# Mutating a minibinder against a bacterial membrane protein

The target was a bacterial membrane protein.

Target sequence: MGIAEHFVAIPSPTPHAEAQAHGATGVAVYWRPNCPFTMRLRAKVRRHSEQIAWVNIWEDADGAAWVRSVNDGNETVPTVLISGVAHTNPDPALVVAALAR

Starting binder sequence: SNDDEAERAALIVAAARRFGQRLQGLSSPQEIKVLTDLMMDLVKEIDNVNELRVLARALRQVAKSKSSKKKKTPRKILIATAKRIDAVIAARQ

This is the structural model for those sequences.
């Protein structure tokens, strides 16, 4: 994978409700544009990107509200739903491990 | 081949420009560090020293550019990153 792709690619969006259903047994990532923590996470999970439901909270008010509900009112991203459990800005290795199972 | 080498060089120049654009949107020291560390992680994946030289040169060229939207170019960060790449090049020689 070329170095430029890490700075260019934008995941296809998944609506919040669908992402919650997916993340109940899998992985959903809530993110915003120009978020370096999300860029780092995306680079680390790149081989598993098709398994992840991606929610852009700047385009999804329900997704933004959910992120606030699990982060003491803050829109802290990335926030990752893994098998029904929310993780605020987790170590990317934790997310990779969940996807490799 | 020369065509493959030119194509890779063009992609590297594009990455340097994108890196500069992403930096312009950041004000948090923590976010800036994550982005610059990500660039250095990607640099470690480049085996070709000439491609590293292209990248370092491109970062310096971006540092010299002026924004048409009156946003300041993050010159110090771009130059510092280019110097970190110079150090990687030196360590391999």

All structures and binding effects below, however plausible, were computed rather than measured.

Step 1. The starting binder, the first template, received V13T, E31Q and Q61R. Its Glu31 (helix 2) had formed a salt bridge with target Arg32 and rested on target Pro36 and Phe37, while its Val13 (helix 1) and Gln61 (helix 3) had no lasting contacts. With these mutations, the binder was predicted to hold the target less firmly. Gln31 retained only target Pro36, making the lost charge pair a likely cause.

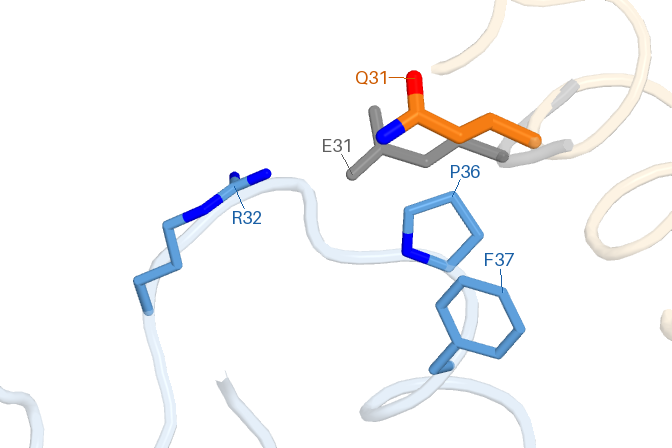
E31Q beside target Arg32, Pro36 and Phe37, with the old side chain gray, the new one orange and target residues blue. The close-ups each come from a single predicted structure, whose polar contacts are dashed; only those that persist from model to model count as bonds in the text.

Step 2. E31M and L42I, both in helix 2, replaced the salt-bridging glutamate and a leucine lying against target Ile3 and Phe7. This binder was a much weaker predicted hit than the template, which was kept. It could not be placed reliably on the target. Methionine cannot form a salt bridge with target Arg32, which may have mattered, but the two mutations were not separated.

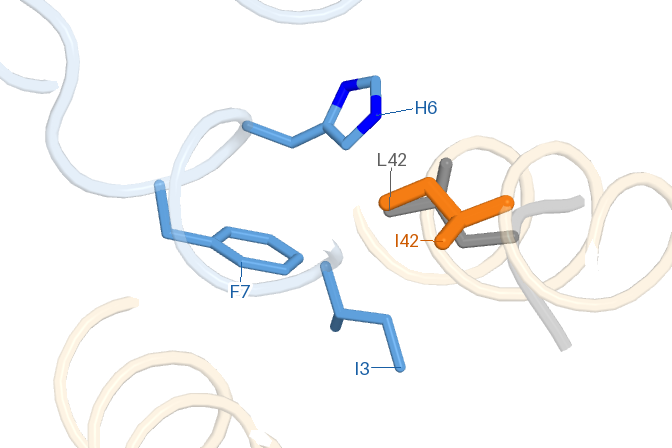
L42I with target Ile3, His6 and Phe7.

Step 3. R18M and F19W altered helix 1, where Arg18 had touched target Val8 and Phe19 had touched target Phe7. The thing to know about this pair was that it weakened the modelled interaction. No dependable pose emerged. Tryptophan may have been too bulky, or the arginine's polar tip may have been missed.

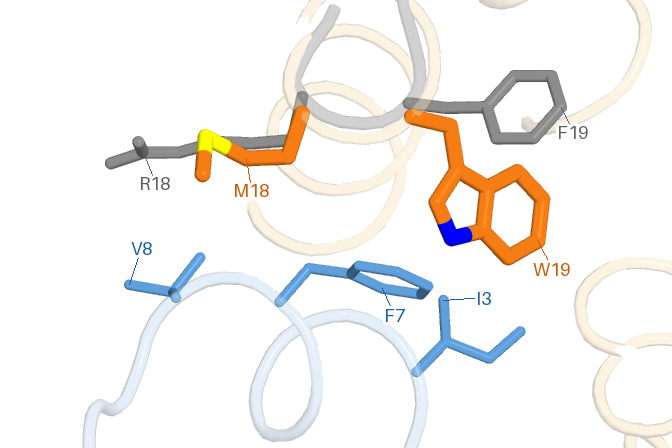
R18M and F19W near target Ile3, Phe7 and Val8.

Step 4. The R18W, E31W, V34D variant was built from the template. There, Arg18 had met target Val8, Glu31 had paired with target Arg32, and Val34 (helix 2) had nestled against target Pro36, Phe37 and Arg40. Toward the target, the variant was predicted to be by far the weaker binder. Its placement was uncertain. Plausibly, losing the salt bridge and pressing a carboxylate against two nonpolar rings outweighed any attraction to target Arg40.

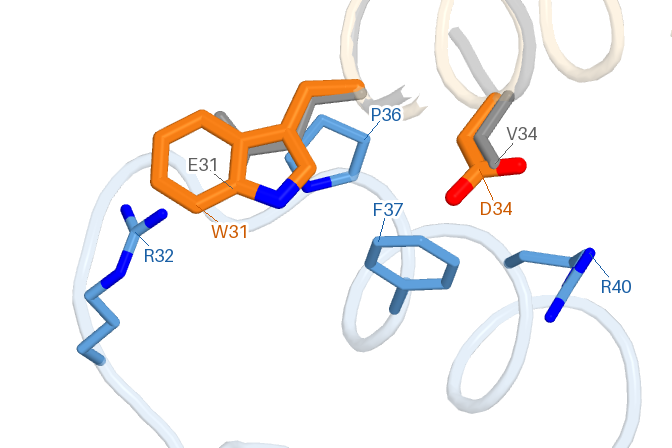
V34D and E31W overlaid on the template's pose, with target Arg32, Pro36, Phe37 and Arg40.

Step 5. R22Y, V34Y and I46Y introduced three tyrosines. Binder Arg22 (helix 1) had made a backbone hydrogen bond to target Asn34 and leaned on target Met39. Binder Val34 had covered target Pro36, Phe37 and Arg40, and its loop residue Ile46 had grazed target Ile3. Of the two, template and variant, the better predicted binder was the template, by a wide margin. No clear pose was obtained, so crowding by the rings remained a guess.

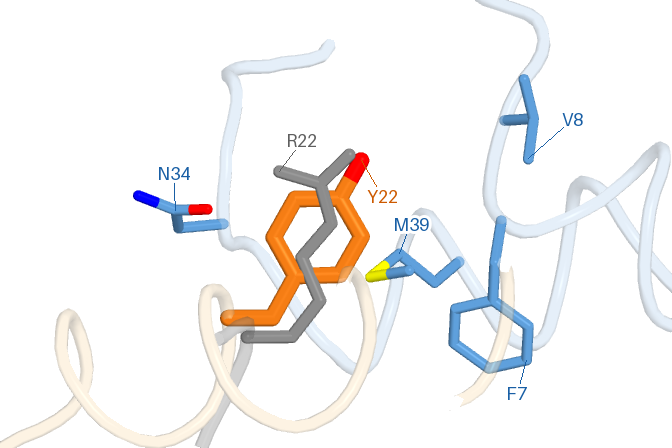
R22Y among target Phe7, Val8, Asn34 and Met39.

Step 6. R18M and E31K changed the binder's partners for target Val8 and Arg32, respectively. Adding them was expected to make binding much weaker. The complex had no trustworthy geometry, but lysine would have put a positive charge opposite target Arg32, probably turning attraction into repulsion.

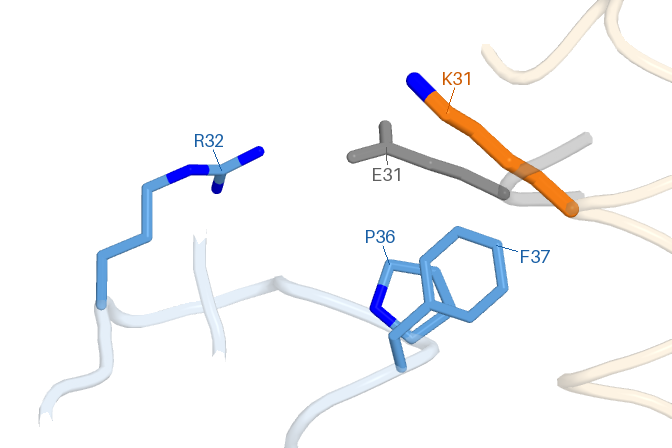
E31K with target Arg32, Pro36 and Phe37.

Step 7. V34A, L35P and L42F all fell in helix 2. Val34 had contacted target Pro36, Phe37 and Arg40, and both leucines had met target Phe7, with Leu42 also reaching target Ile3. With these mutations, the modelled binder held the target far less firmly. It found no definite pose. Proline, which lacks the backbone NH needed for helical hydrogen bonding, was a natural suspect, although either size change could have contributed.

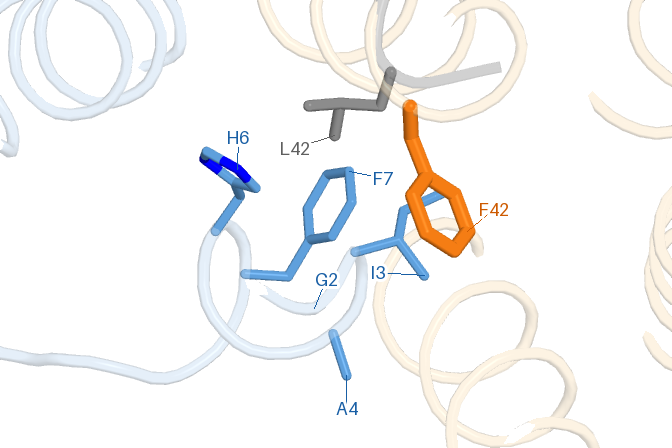
L42F overlaid on the template's pose, near target Ile3, His6 and Phe7.

Step 8. L42I was combined with Q61E (helix 3) and S65E (a loop). Only Leu42 had touched the target steadily, at target Ile3 and Phe7. This binder was a stronger predicted hit than the template and replaced it. Ile42 kept both contacts and added target His6, while binder Ile46 settled onto target Ile3. Neither glutamate made steady contact. Isoleucine's branching may have fitted better, though the added charges could have acted indirectly. In hindsight, E31M looked the likelier culprit in step 2.

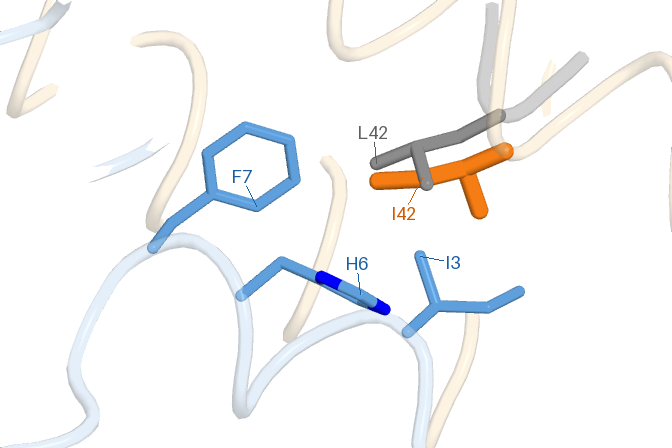
L42I beside target Ile3, His6 and Phe7.

Step 9. The new template received F19H, E31I and L38F. Its Phe19 had lain against target Phe7, its Glu31 against target Arg32, and its Leu38 (helix 2) against target Met39 and Arg40. The main finding was that this trio greatly weakened the computed interaction. New contacts could not be assigned. A lost salt bridge, a more polar ring at 19 and extra bulk at 38 were all possible causes.

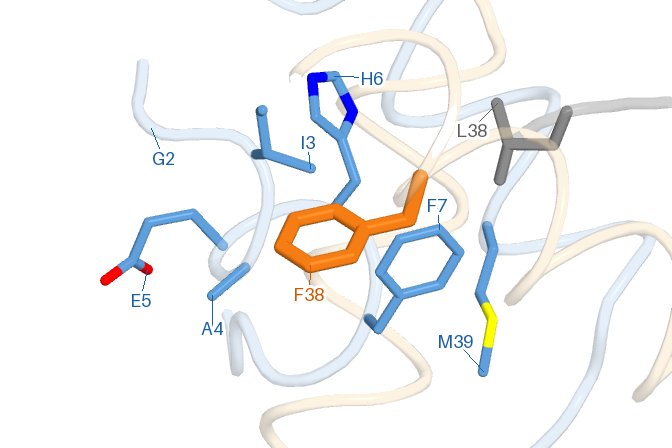
L38F overlaid on the template's pose, with target Gly2 through Phe7 and Met39.

Step 10. I12L, F19M and D41E came next. Binder Ile12 (helix 1) had brushed target Ile3, Phe19 had met target Phe7, and Asp41 (helix 2) had just reached target Lys44. Built from the template, this variant was the weaker predicted binder. Met19 still touched target Phe7, Leu12 had no stable partner, and Glu41 grazed target Ile3. Binder Leu11 and Arg18 gained contacts, but Ala15 left target Ile3 and Ala4, and Arg22 lost a hydrogen bond to the target backbone. Helix 1 may have seated less well without the aromatic pair.

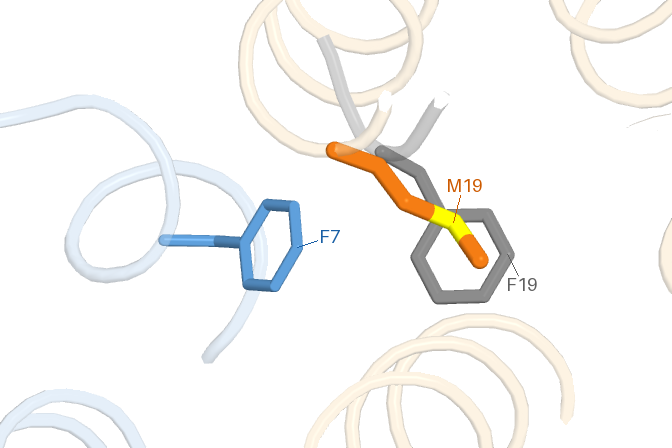
F19M next to target Phe7.

Step 11. E31D shortened the acid paired with target Arg32, and L38R replaced the leucine resting on target Met39 and Arg40. Between template and variant, the predictions strongly preferred the template. The variant's position was unresolved. Arg38 would have brought positive charge close to target Arg40, and aspartate may have been too short to maintain the salt bridge.

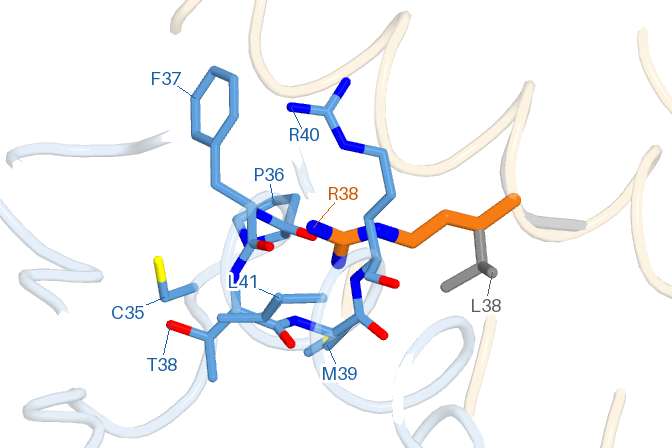
L38R overlaid on the template's pose, with target Cys35 through Leu41.

Step 12. V34L, L35H and I42S reworked helix 2, where Val34 had touched target Pro36, Phe37 and Arg40, Leu35 target Phe7, and Ile42 target Ile3, His6 and Phe7. Adding them was expected to loosen binding greatly. No reliable complex resulted. Histidine and serine probably made this hydrophobic face too polar.

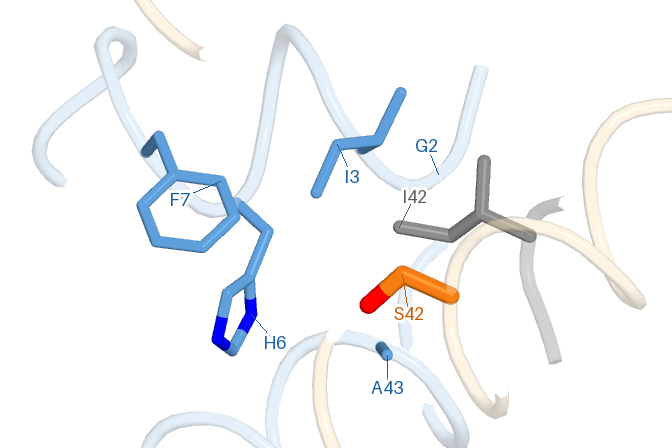
I42S near target Ile3, His6, Phe7 and Ala43.

Step 13. L26T changed a binder loop residue lying on target Pro36, and I42A trimmed the side chain against target Ile3, His6 and Phe7. With both, the binder held the target less firmly in the prediction. Thr26 had no lasting contact, and Ala42 no longer reached target Phe7. Other contacts shifted both ways, with binder Arg22 engaging target Asn34 and binder Arg18 leaving target Val8. Reduced nonpolar burial seemed the likely cost.

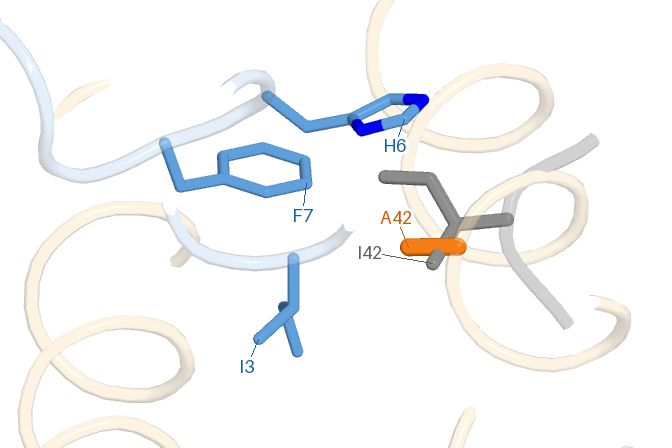
I42A with target Ile3, His6 and Phe7.

Step 14. R22L and L35F were paired. In this template, Arg22 had hydrogen-bonded to the backbone of target Phe7 and touched target Met39, while Leu35 had sat against target Phe7. The resulting binder was a far weaker computed hit than the template. Its pose was too uncertain to show why. Phenylalanine might have overfilled position 35, or the lost hydrogen bond might have gone uncompensated.

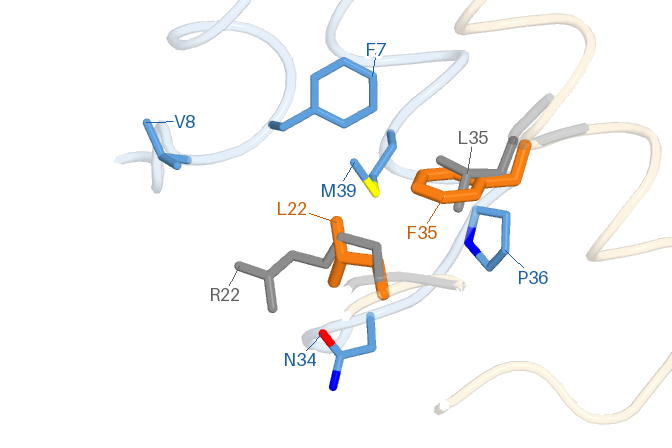
R22L and L35F among target Phe7, Val8, Asn34, Pro36 and Met39.

Step 15. L11R and R22I both lay in helix 1. Leu11 had skimmed target Ala4, and Arg22 had engaged target Met39 and the backbone of target Phe7. The thing to know about these mutations was that they greatly strengthened the predicted interaction, and both entered the template. Arg11 rested on target Ala4, and Ile22 on target Asn34 and Met39. Binder Arg18 gained a hydrogen bond to target Asn34, binder Ala15 traded target Ala4 for Phe7, and binder Leu35 traded target Phe7 for Met39. A compact hydrophobe at 22 may have allowed snugger seating, but its effect was not separated from that of Arg11.

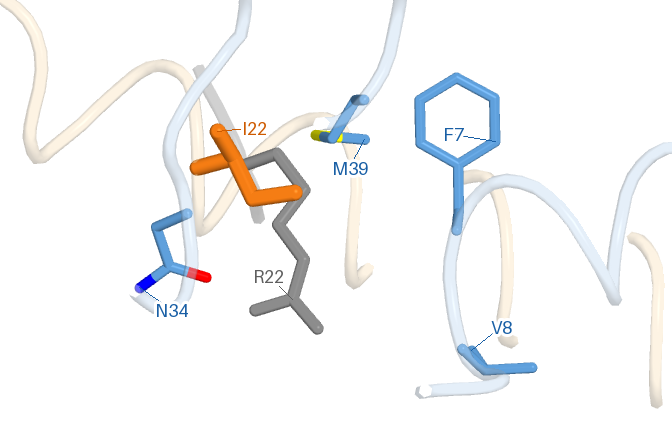
R22I with target Phe7, Val8, Asn34 and Met39.

Step 16. The F19R, L35P, M39I variant was built from the updated template. Binder Phe19 had touched target Phe7, binder Leu35 target Pro36 and Met39, and the binder's own Met39 (helix 2) target Ile3 and Phe7. Toward the target, the variant was modelled as much the weaker binder. It had no well-defined pose. Proline probably distorted helix 2, and arginine may have suited the nonpolar patch poorly.

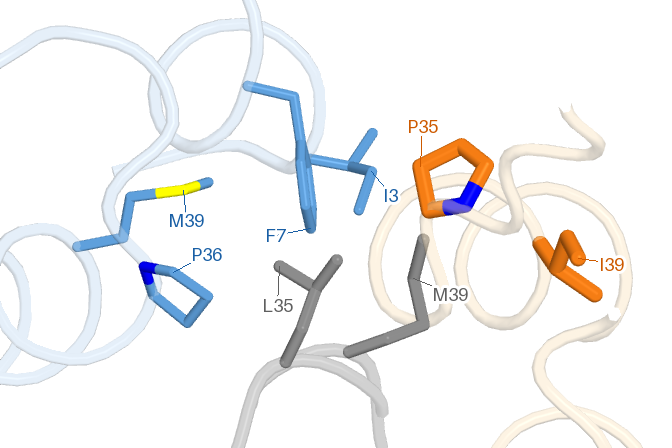
L35P and M39I overlaid on the template's pose, with target Ile3, Phe7, Pro36 and Met39.

Step 17. F19L, V34M and L55F exchanged hydrophobic side chains. Phe19 had met target Phe7, Val34 target Pro36, Phe37 and Arg40, and Leu55 (helix 3) target Ile3. Of the two designs, the better predicted binder was the template, by far. All three new residues kept the same partners, so their contacts did not explain the drop. Binder Arg11 and Ala15 shifted toward target His6, and binder Leu35 lost target Met39, suggesting that altered shapes had disturbed the fit.

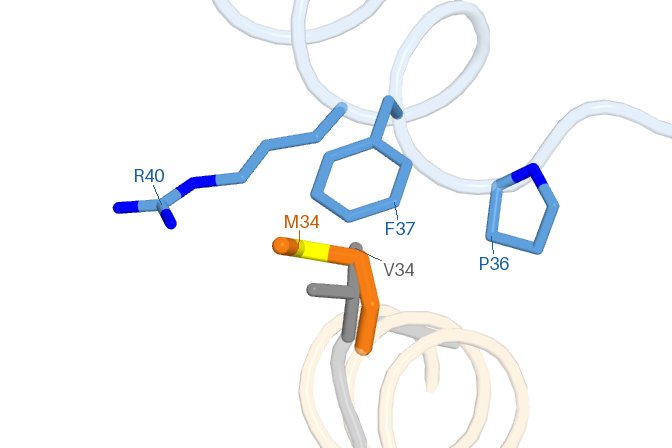
V34M against target Pro36, Phe37 and Arg40.

Step 18. A15L enlarged a helix 1 residue tucked against target Ile3 and Phe7, and Q30M changed a helix 2 residue with no regular partner. Adding them was predicted to make binding weaker. Leu15 kept only target Phe7, and Met30 reached target Phe37. Other helix 2 residues gained contacts, but binder Met39 lost target Ile3 and Phe7, and binder Arg11 lost target Ala4. The leucine may have displaced its neighbors.

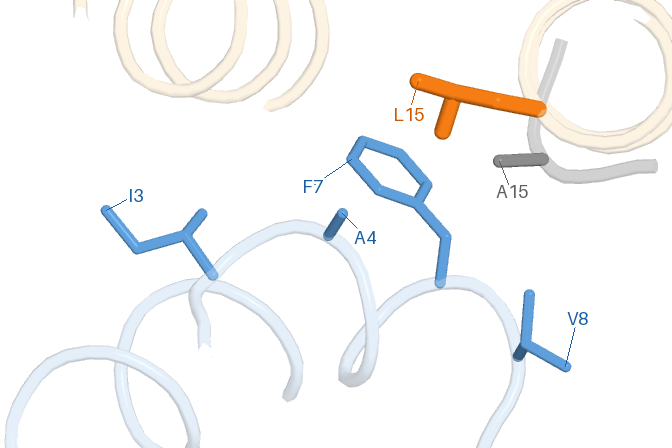
A15L near target Ile3, Ala4, Phe7 and Val8.

Step 19. I22Q and I42L replaced two isoleucines, the first lying on target Asn34 and Met39, the second on target Ile3, His6 and Phe7. With these mutations, the binder was computed to hold the target far less firmly. Both positions kept their partners, yet binder Arg18 lost its hydrogen bond to target Asn34, and binder Leu55 left target Ile3. One or both isoleucines had perhaps helped position the surrounding residues.

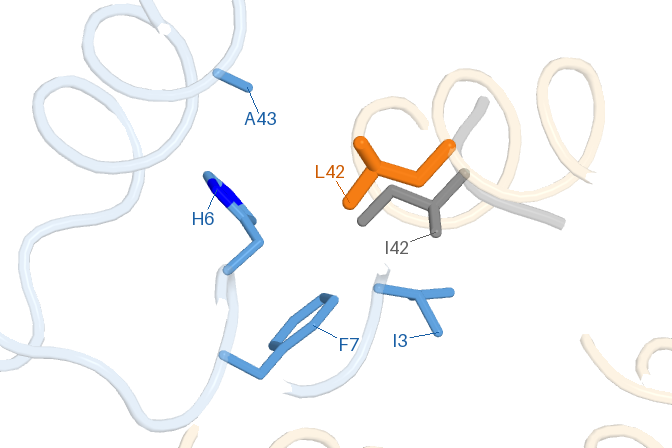
I42L with target Ile3, His6, Phe7 and Ala43.

The best design overall came from step 15. It carried L11R, R22I, L42I, Q61E and S65E, had a confidently modelled interface, and was predicted to bind far better than the starting binder.

Final sequence: SNDDEAERAARIVAAARRFGQILQGLSSPQEIKVLTDLMMDIVKEIDNVNELRVLARALREVAKEKSSKKKKTPRKILIATAKRIDAVIAARQ

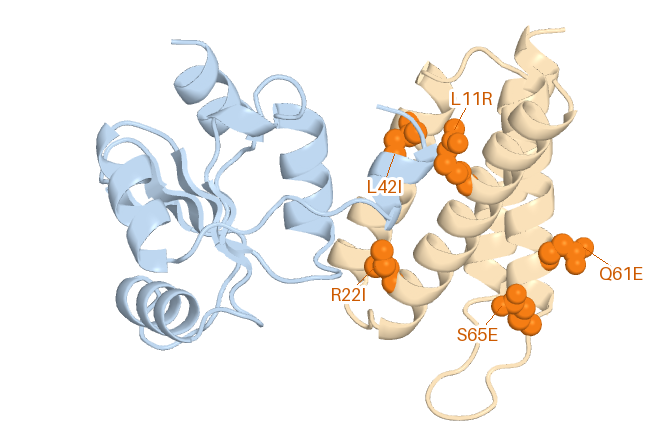
The whole final complex, with the target pale blue, the binder pale orange and side chains that differ from the start as orange spheres.

The predictions favored a closely fitted, mostly hydrophobic face on binder helices 1 and 2, covering two target patches. Because mutations always came in groups, each positional preference remained an inference. Around target Ile3, His6 and Phe7, the favored binder had a small Ala15, an aromatic Phe19, a flexible Met39 and a beta-branched Ile42, backed by Ile12 and Leu55. Along target Asn34 to Arg40, it had aliphatic Ile22, Leu26, Val34, Leu35 and Leu38. Charged residues completed the interface: Glu31 paired with target Arg32, Arg18 hydrogen-bonded to target Asn34, and Arg11 lay against target Ala4.

The predictions argued against replacing binder Glu31, putting proline into helix 2, introducing charged or polar side chains into the hydrophobic face, shrinking position 42, or adding bulk at 15, 34, 35 or 38. Even swaps that kept the same target partners could lower predicted binding sharply, so side-chain shape appeared to matter alongside hydrophobicity.